Side-chain swaps in a minibinder against Mannheimia haemolytica thioredoxin 2

The starting design was a 63-residue minibinder that lay against thioredoxin 2 of Mannheimia haemolytica through its N-terminal loop and third helix. Every structure and outcome here was computed, and none was tested experimentally.

Target sequence: MDYFVNVNEQNFSEVWAAAAQVPTVFHFISPREVASLEMDALLRRISDENPNQFLLATVNCDEQQALAAQFRIQQIPTLYLFAGGQPIDAIQGAVSEQELRIRLANILPKEEELKFQQALELLQDQRYIRSLAAAEISVGK

Starting binder: PPFSPAFGPLSRRDRRYFRRLIRRLRRVGEEELARRLQRLLDAGEVTMADYVEAEIALRRARQ

Structure prediction before any mutation:
């Protein structure tokens, strides 16, 4: 499954539907705006560090003018951050790497959630031991 | 997302969503934004930007 997509009018409905299921960053860029290309490279690096945790949906505003108009893009770059199927943040213009990482943390799984998932996987591997404990409880019934 | 931008007239479902959104904005004291959004909804001129601005404003009101 590809967690990176170049958005156009043909795939926008699918991208929008995906944003209801997975944390999503809509990134409005222009090849003529160096700051947006630098932000794109930074977002791709963060995506590599957090695999399968958010969809990076890139919109080239030079090519996708109708989409840019729908979002009233007045600055490039612009980012919209979606979590839980809703927009939770908007970033107008370029920001530092530190600021971007802080803002993205609000759409990524918390460390506690990741540790919980890891613990569930360990418990599933240990279910043989839990079955023995459950048998003792059933006997005491 | 509850709003589905179709690049055309708003559906009846989307209009109902925006009416609820306007009520929520008024409840948290966002009177100017609610009034502006009502005007845009009545004119059929609501865009994705209006949806995003409104939902973020509601989120900030909840902290």
């Amino acid at each position: 499954m590809d967690y990176f997509v170049n958005v156009n009018e043909q795939n926008f409905s699918e991208v929008w539907a995906a944003a209801a299921q997975v944390p999503t960053v809509f990134h409005f860029i222009s090849p003529r705006e160096v700051a947006s290309l630098e932000m794109d490279a930074l977002l791709r690096r963060i995506s590599d560090e957090n695999p399968n945790q958010f969809l990076l949906a890139t919109v080239n505003c030079d090519e996708q003018q109708a989409l840019a108009a729908q979002f009233r893009i007045q600055q490039i770059p612009t980012l919209y951050l979606f979590a839980g199927g809703q927009p939770i943040d908007a970033i107008q213009g370029a920001v530092s790497e530190q600021e971007l990482r802080i803002r993205l943390a609000n759409i990524l799984p918390k460390e506690e959630e990741l540790k919980f998932q890891q613990a569930l996987e360990l418990l599933q591997d240990q279910r043989y031991i839990r079955s023995l404990a459950a048998a003792e409880i059933s006997v005491g019934k | 997302p509850p709003f589905s931008p179709a690049f055309g007239p708003l559906s009846r479902r989307d209009r109902r969503y925006f009416r609820r959104l306007i009520r929520r904005l008024r409840r948290v004291g966002e009177e100017e934004l609610a009034r502006r959004l009502q005007r845009l909804l009545d004119a059929g001129e609501v865009t994705m930007a209006d949806y995003v601005e409104a939902e973020i404003a509601l989120r900030r009101a909840r902290q």

The binder's loop covered a helical patch around target Phe12 and Trp16. Its third helix began beside target Gln70, Phe71 and Arg72, then crossed the strand residues Tyr80, Phe82 and Pro87 to Ala90. Each mutant was built from and compared with the reference, the best design so far.

1. The first mutant combined Pro5→Ile and Met48→His. Loop residue Pro5 had touched target Phe12 and Trp16, while Met48, in the third helix, met target Trp16, Gln70 and Phe71. The pair yielded a tighter predicted binder, which became the reference. Ile5 made no lasting contact, but binder Ala6 and His48 both reached target Phe12. Histidine's flat, polar ring plausibly suited these aromatics and the neighbouring glutamine, although neither swap was isolated.

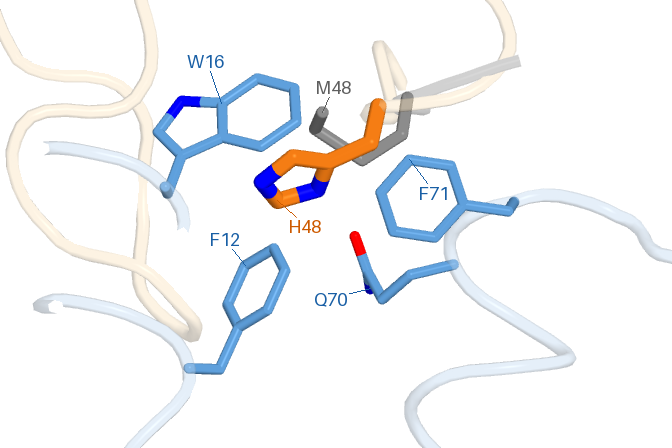
Met48→His beside target Phe12, Trp16, Gln70 and Phe71, with the old side chain gray, the new orange and target residues blue. The close-ups each come from a single predicted structure, whose polar contacts are dashed; a bond that most other predictions lack is treated as absent in the text.

2. Pro1→Val, Asp50→Tyr and Arg59→Asn changed residues that respectively touched target Ala20, formed a salt bridge with Arg72 and rested on Ile88. Predicted binding suffered. Val1 added target Trp16 and Asn59 hydrogen-bonded to the Ile88 backbone, but Tyr50 replaced the charge pair with a hydrogen bond and packing, perhaps a poor exchange.

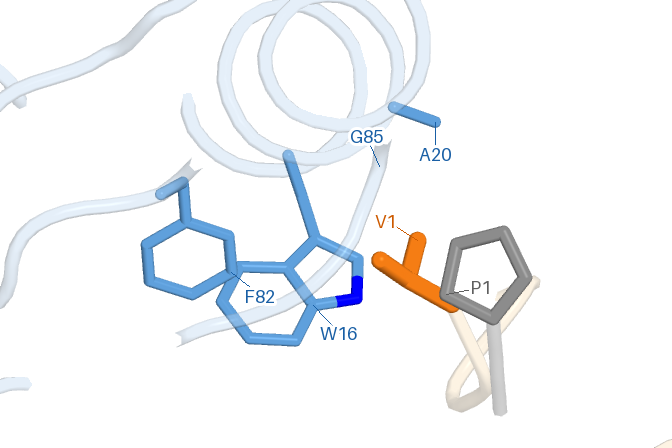
Pro1→Val near target Trp16, Ala20, Phe82 and Gly85.

3. Pro1→Met and Val52→Ile enlarged residues contacting target Ala20 and target Tyr80 and Pro87, respectively. Carrying both, the binder was predicted to attach more firmly, and it became the reference. Met1 spread across target Trp16, Ala19, Ala20, Phe82 and Gly85, while Ile52 added Phe71 and Phe82. Fuller coverage of this nonpolar surface probably helped, though the credit could not be divided.

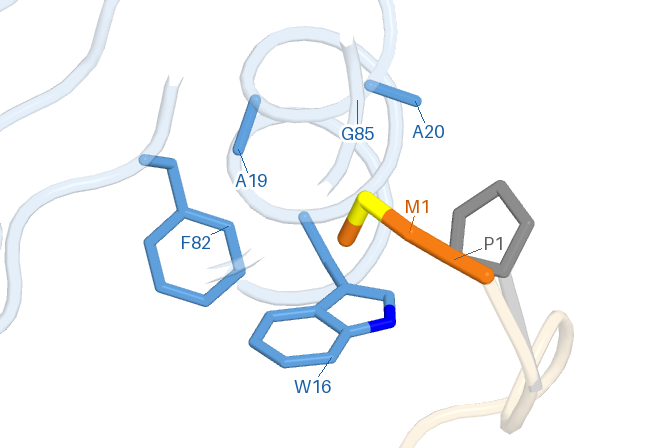
Pro1→Met among target Trp16, Ala19, Ala20, Phe82 and Gly85.

4. Asp50→Gly and Tyr51→Gln replaced the partner of target Arg72 and a ring lying against target Trp16 and Pro87. The prediction was sharply reduced binding. Gly50 lost the salt bridge, and Gln51 only grazed the ring's former neighbours. Either loss could have mattered, as could glycine's tendency to destabilize helices.

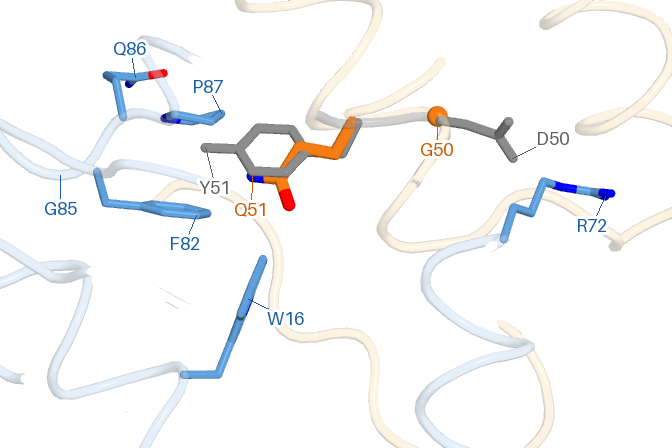
Tyr51→Gln and Asp50→Gly near target Trp16, Arg72 and Pro87.

5. Met1→Tyr, Ala6→Ile and Tyr51→Phe altered residues on the target's Ala20 patch, on its Phe12, and against its Trp16 and Pro87. The mutant was expected to fall short of the reference. Tyr1 lost target Ala19 but hydrogen-bonded to the Gly85 backbone, Ile6 added Leu67 and Gln70, and Phe51 kept both partners. These contacts did not explain the decline.

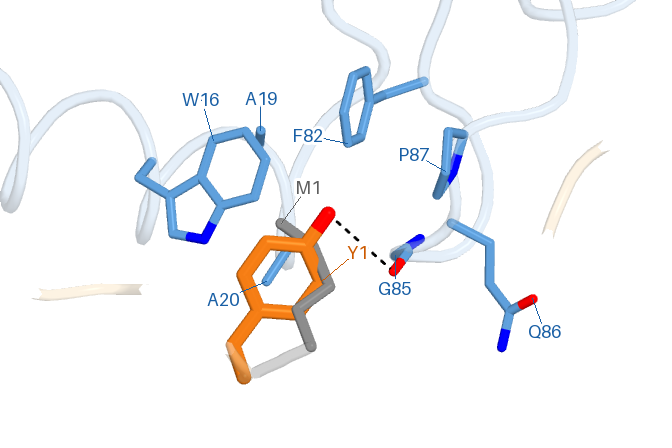
Met1→Tyr beside target Trp16, Ala19, Ala20, Phe82 and Gly85.

6. His48→Leu and Ile52→Val changed two helix residues that shared target Phe71, the first also meeting Phe12, Trp16 and Gln70, the second Tyr80, Phe82 and Pro87. They yielded a far looser predicted binder. Leu48 kept its neighbours and bonded to target Gln70 through its backbone, while Val52 lost Phe82. Such modest changes hardly accounted for the fall.

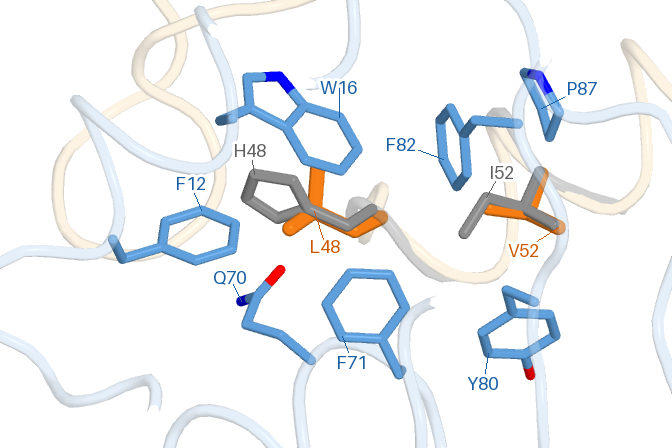
His48→Leu and Ile52→Val against target Phe12, Trp16, Phe71 and Phe82.

7. Tyr51→Trp, Ile56→Val and Arg59→Ile all lay in the third helix, where the old residues touched target Trp16 and Pro87, Pro87 through Ala90, and Ile88, respectively. Predicted binding deteriorated greatly. No reliable pose emerged, so new contacts could not be assigned. Crowding by tryptophan or poorer packing by valine remained conjectures.

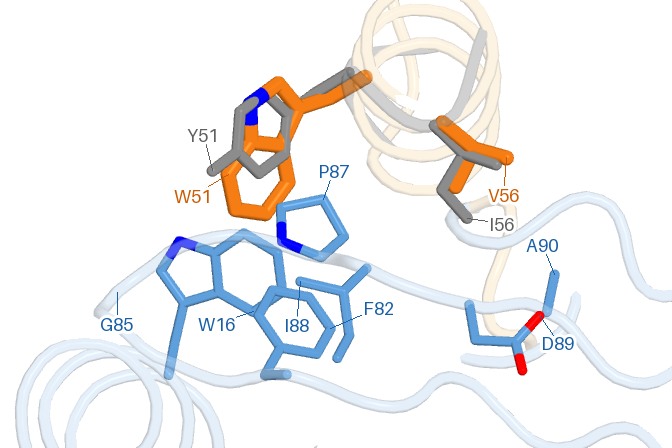
Tyr51→Trp and Ile56→Val, laid onto the reference pose, near target Trp16 and Pro87 to Ala90.

8. His48→Tyr and Ile52→Ala returned to the two residues sharing target Phe71. The mutant was predicted to attach about as firmly as the reference, which was retained. Tyr48 preserved the aromatic contacts, whereas Ala52 kept only target Tyr80 and Pro87. The larger ring might have compensated, or bulk at position 52 might have been dispensable.

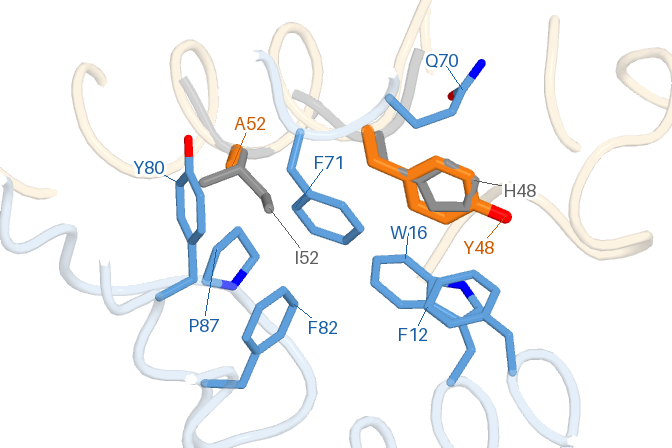
His48→Tyr and Ile52→Ala against target Phe12, Trp16, Phe71, Tyr80 and Pro87.

9. His48→Leu and Ile52→Ala altered the same pair, alongside Arg59→Tyr over target Ile88. Computed binding was essentially unchanged, and the reference stood. Leu48 sat as in mutant 6, Ala52 as in mutant 8, and Tyr59 stayed on target Ile88. Neither leucine at 48 nor losing target Phe82 from position 52 was therefore invariably harmful, leaving mutant 6 unexplained.

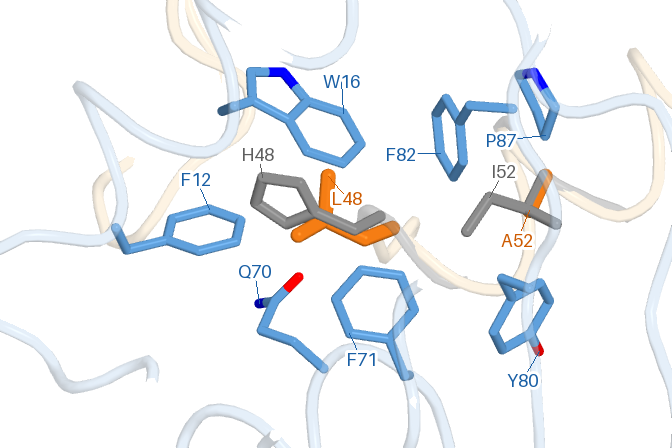
His48→Leu and Ile52→Ala near target Phe12, Trp16, Phe71, Tyr80 and Pro87.

10. Phe3→Tyr, Phe7→Pro and Arg59→Gln replaced residues resting on target Trp16, on Glu9, Leu67 and Gln70, and on Ile88, respectively. The mutant was expected to fall far below the reference. Tyr3 made a backbone hydrogen bond to target Trp16 and Gln59 retained Ile88, but Pro7 lost its hold and binder Ala6 left target Phe12. Removing the ring at 7 probably loosened the loop.

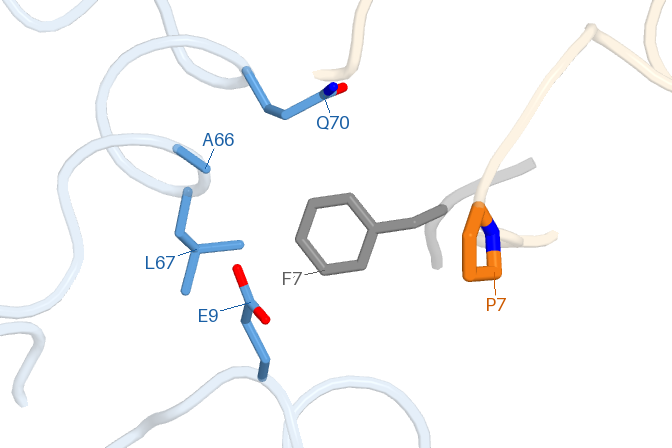
Phe7→Pro near target Glu9, Ala66, Leu67 and Gln70.

11. His48→Glu and Arg59→Lys changed the residue among target Phe12, Trp16 and Phe71 and the one over Ile88. The result was a looser predicted binder. Glu48 kept its neighbours and Lys59 gained a hydrogen bond to target Gln86, but binder Pro2 and Ala49 lost backbone bonds to the target. A carboxylate was probably costly to bury among aromatic rings.

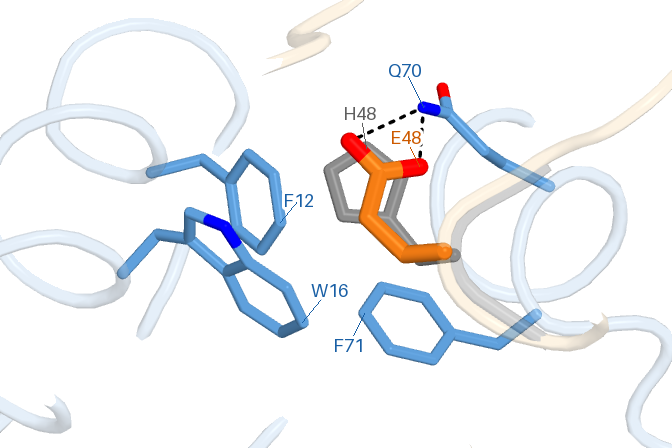
His48→Glu among target Phe12, Trp16, Gln70 and Phe71.

12. Glu55→Asp shortened a residue touching target Pro87, and Arg60→Ala removed a positive charge near target Arg103. The swaps appeared to hurt modelled binding. Asp55 still touched target Pro87, and Ala60 made no persistent contact. Any relief of repulsion was apparently outweighed, possibly because aspartate supports helices less well than glutamate.

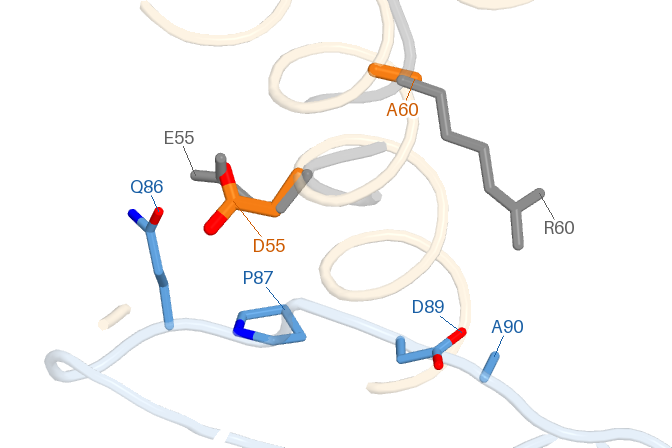
Glu55→Asp and Arg60→Ala near target Gln86, Pro87, Asp89 and Ala90.

13. Thr47→Trp and Ala49→Glu flanked the start of the third helix. Both old residues hydrogen-bonded to the target's Gln70 backbone, and Ala49 also touched its Phe71 and Arg72. The mutant was predicted to attach much less firmly. Glu49 gained a salt bridge with target Arg72 and Trp47 rested on Gln70, but both hydrogen bonds disappeared. Larger side chains may have prevented the backbones' close approach.

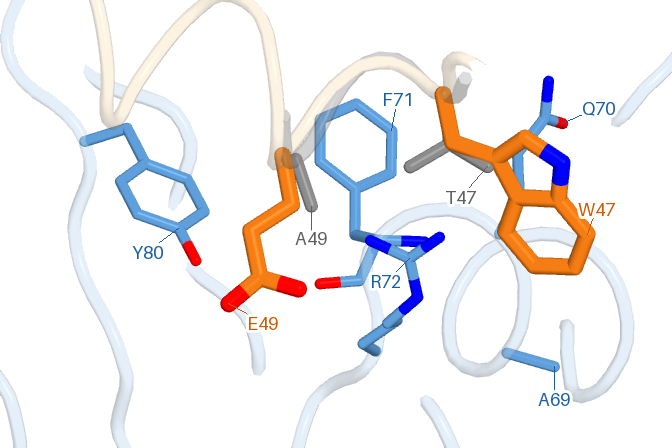
Ala49→Glu and Thr47→Trp beside target Gln70, Phe71 and Arg72.

14. Met1→Ile, Asp50→Leu and Arg60→Phe replaced residues on the target's Ala20 patch, paired with its Arg72 and near its Arg103. The prediction was greatly reduced binding. Ile1 lost target Ala19 and Gly85, neither Leu50 nor Phe60 engaged steadily, and binder Glu45 and Thr47 lost their target contacts. Breaking the salt bridge may have released this whole edge.

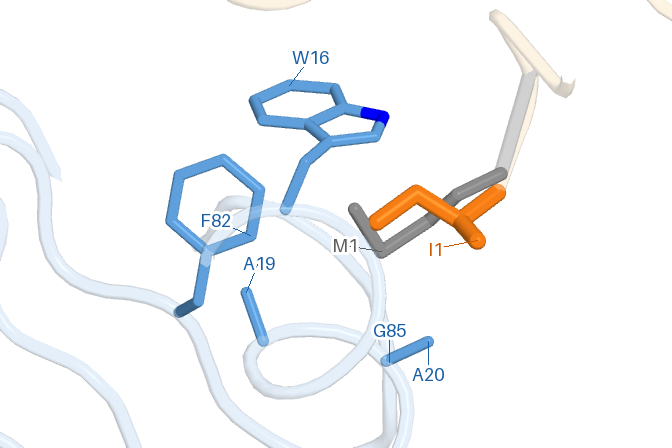
Met1→Ile near target Trp16, Ala19, Ala20, Phe82 and Gly85.

15. Met1→Ala and Glu45→Asp shortened the residue spanning the target's Ala20 patch and a loop residue whose backbone bonded to target Arg72. The mutant was expected to trail the reference. Asp45 kept its bond, but Ala1 only brushed target Ala20, and binder Pro2 lost its bond to target Trp16. Uncovering the patch was the likelier cause.

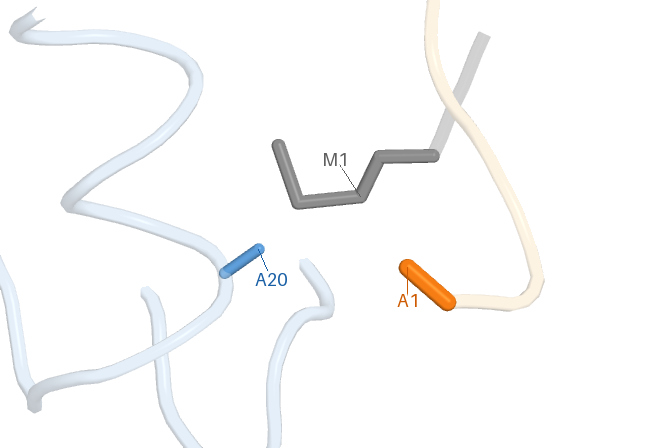
Met1→Ala beside target Ala20, with the old binder laid onto the new pose.

16. Leu37→Ile, Thr47→Val and Arg59→His changed a second-helix residue without steady target contact, the loop residue bonded to target Gln70, and the residue over target Ile88. Together they yielded a tighter predicted binder, which became the reference. Ile37 stayed off the interface and His59 kept target Ile88, while Val47 gave up the hydrogen bond and touched both Gln70 and Arg72. Compact nonpolar packing may have helped, but no swap was isolated.

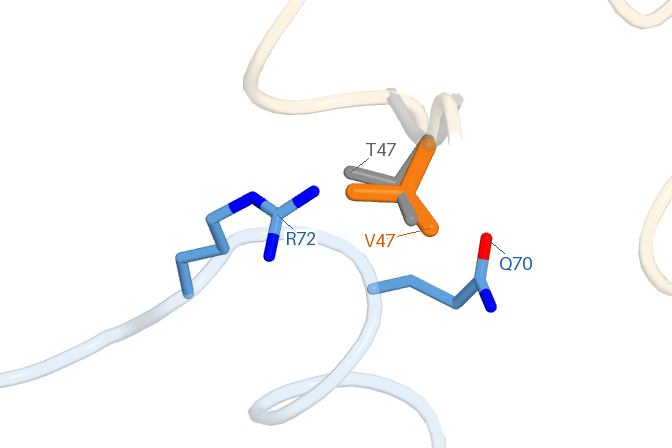
Thr47→Val against target Gln70 and Arg72.

Mutant 16 was the best design overall, with a confidently modelled interface and predicted binding far better than the start's. It carried Pro1→Met, Pro5→Ile, Leu37→Ile, Thr47→Val, Met48→His, Val52→Ile and Arg59→His.

Final binder: MPFSIAFGPLSRRDRRYFRRLIRRLRRVGEEELARRIQRLLDAGEVVHADYIEAEIALHRARQ

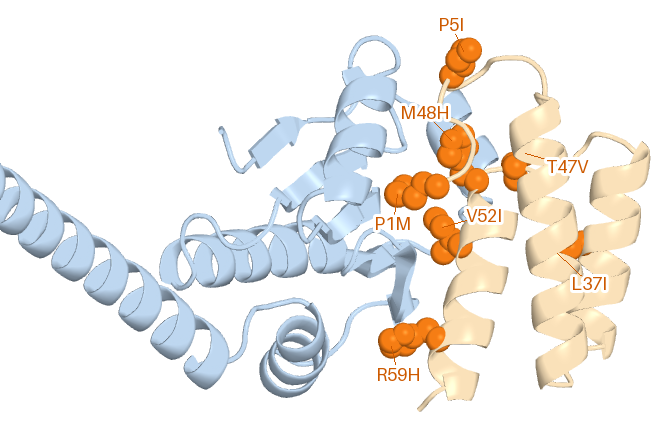
The final complex, with the target pale blue, the binder pale orange and side chains differing from the start as orange spheres.

Because swaps always came in groups, the preferences at single positions remained inferences. The predictions favored broad coverage of the target's nonpolar face: a long, flexible methionine at binder position 1 across target Trp16, Ala20 and Phe82, phenylalanine at 7 against target Leu67, and an uncharged residue, notably histidine, at 48 among the target's aromatics. Further along the helix, they favored keeping Tyr51 and Ile56 around target Pro87. Position 52 carried isoleucine but tolerated alanine in some combinations, and varied side chains at 59 reached target Ile88.

At the target's Gln70 to Arg72 edge, the predictions favored compact binder residues at 47 and 49, close backbone hydrogen bonding, and aspartate at 50, since every mutant lacking that salt bridge fared worse. They argued against bulk at this edge, a carboxylate at 48, and stripping back the side chains at 1, 7 or 51.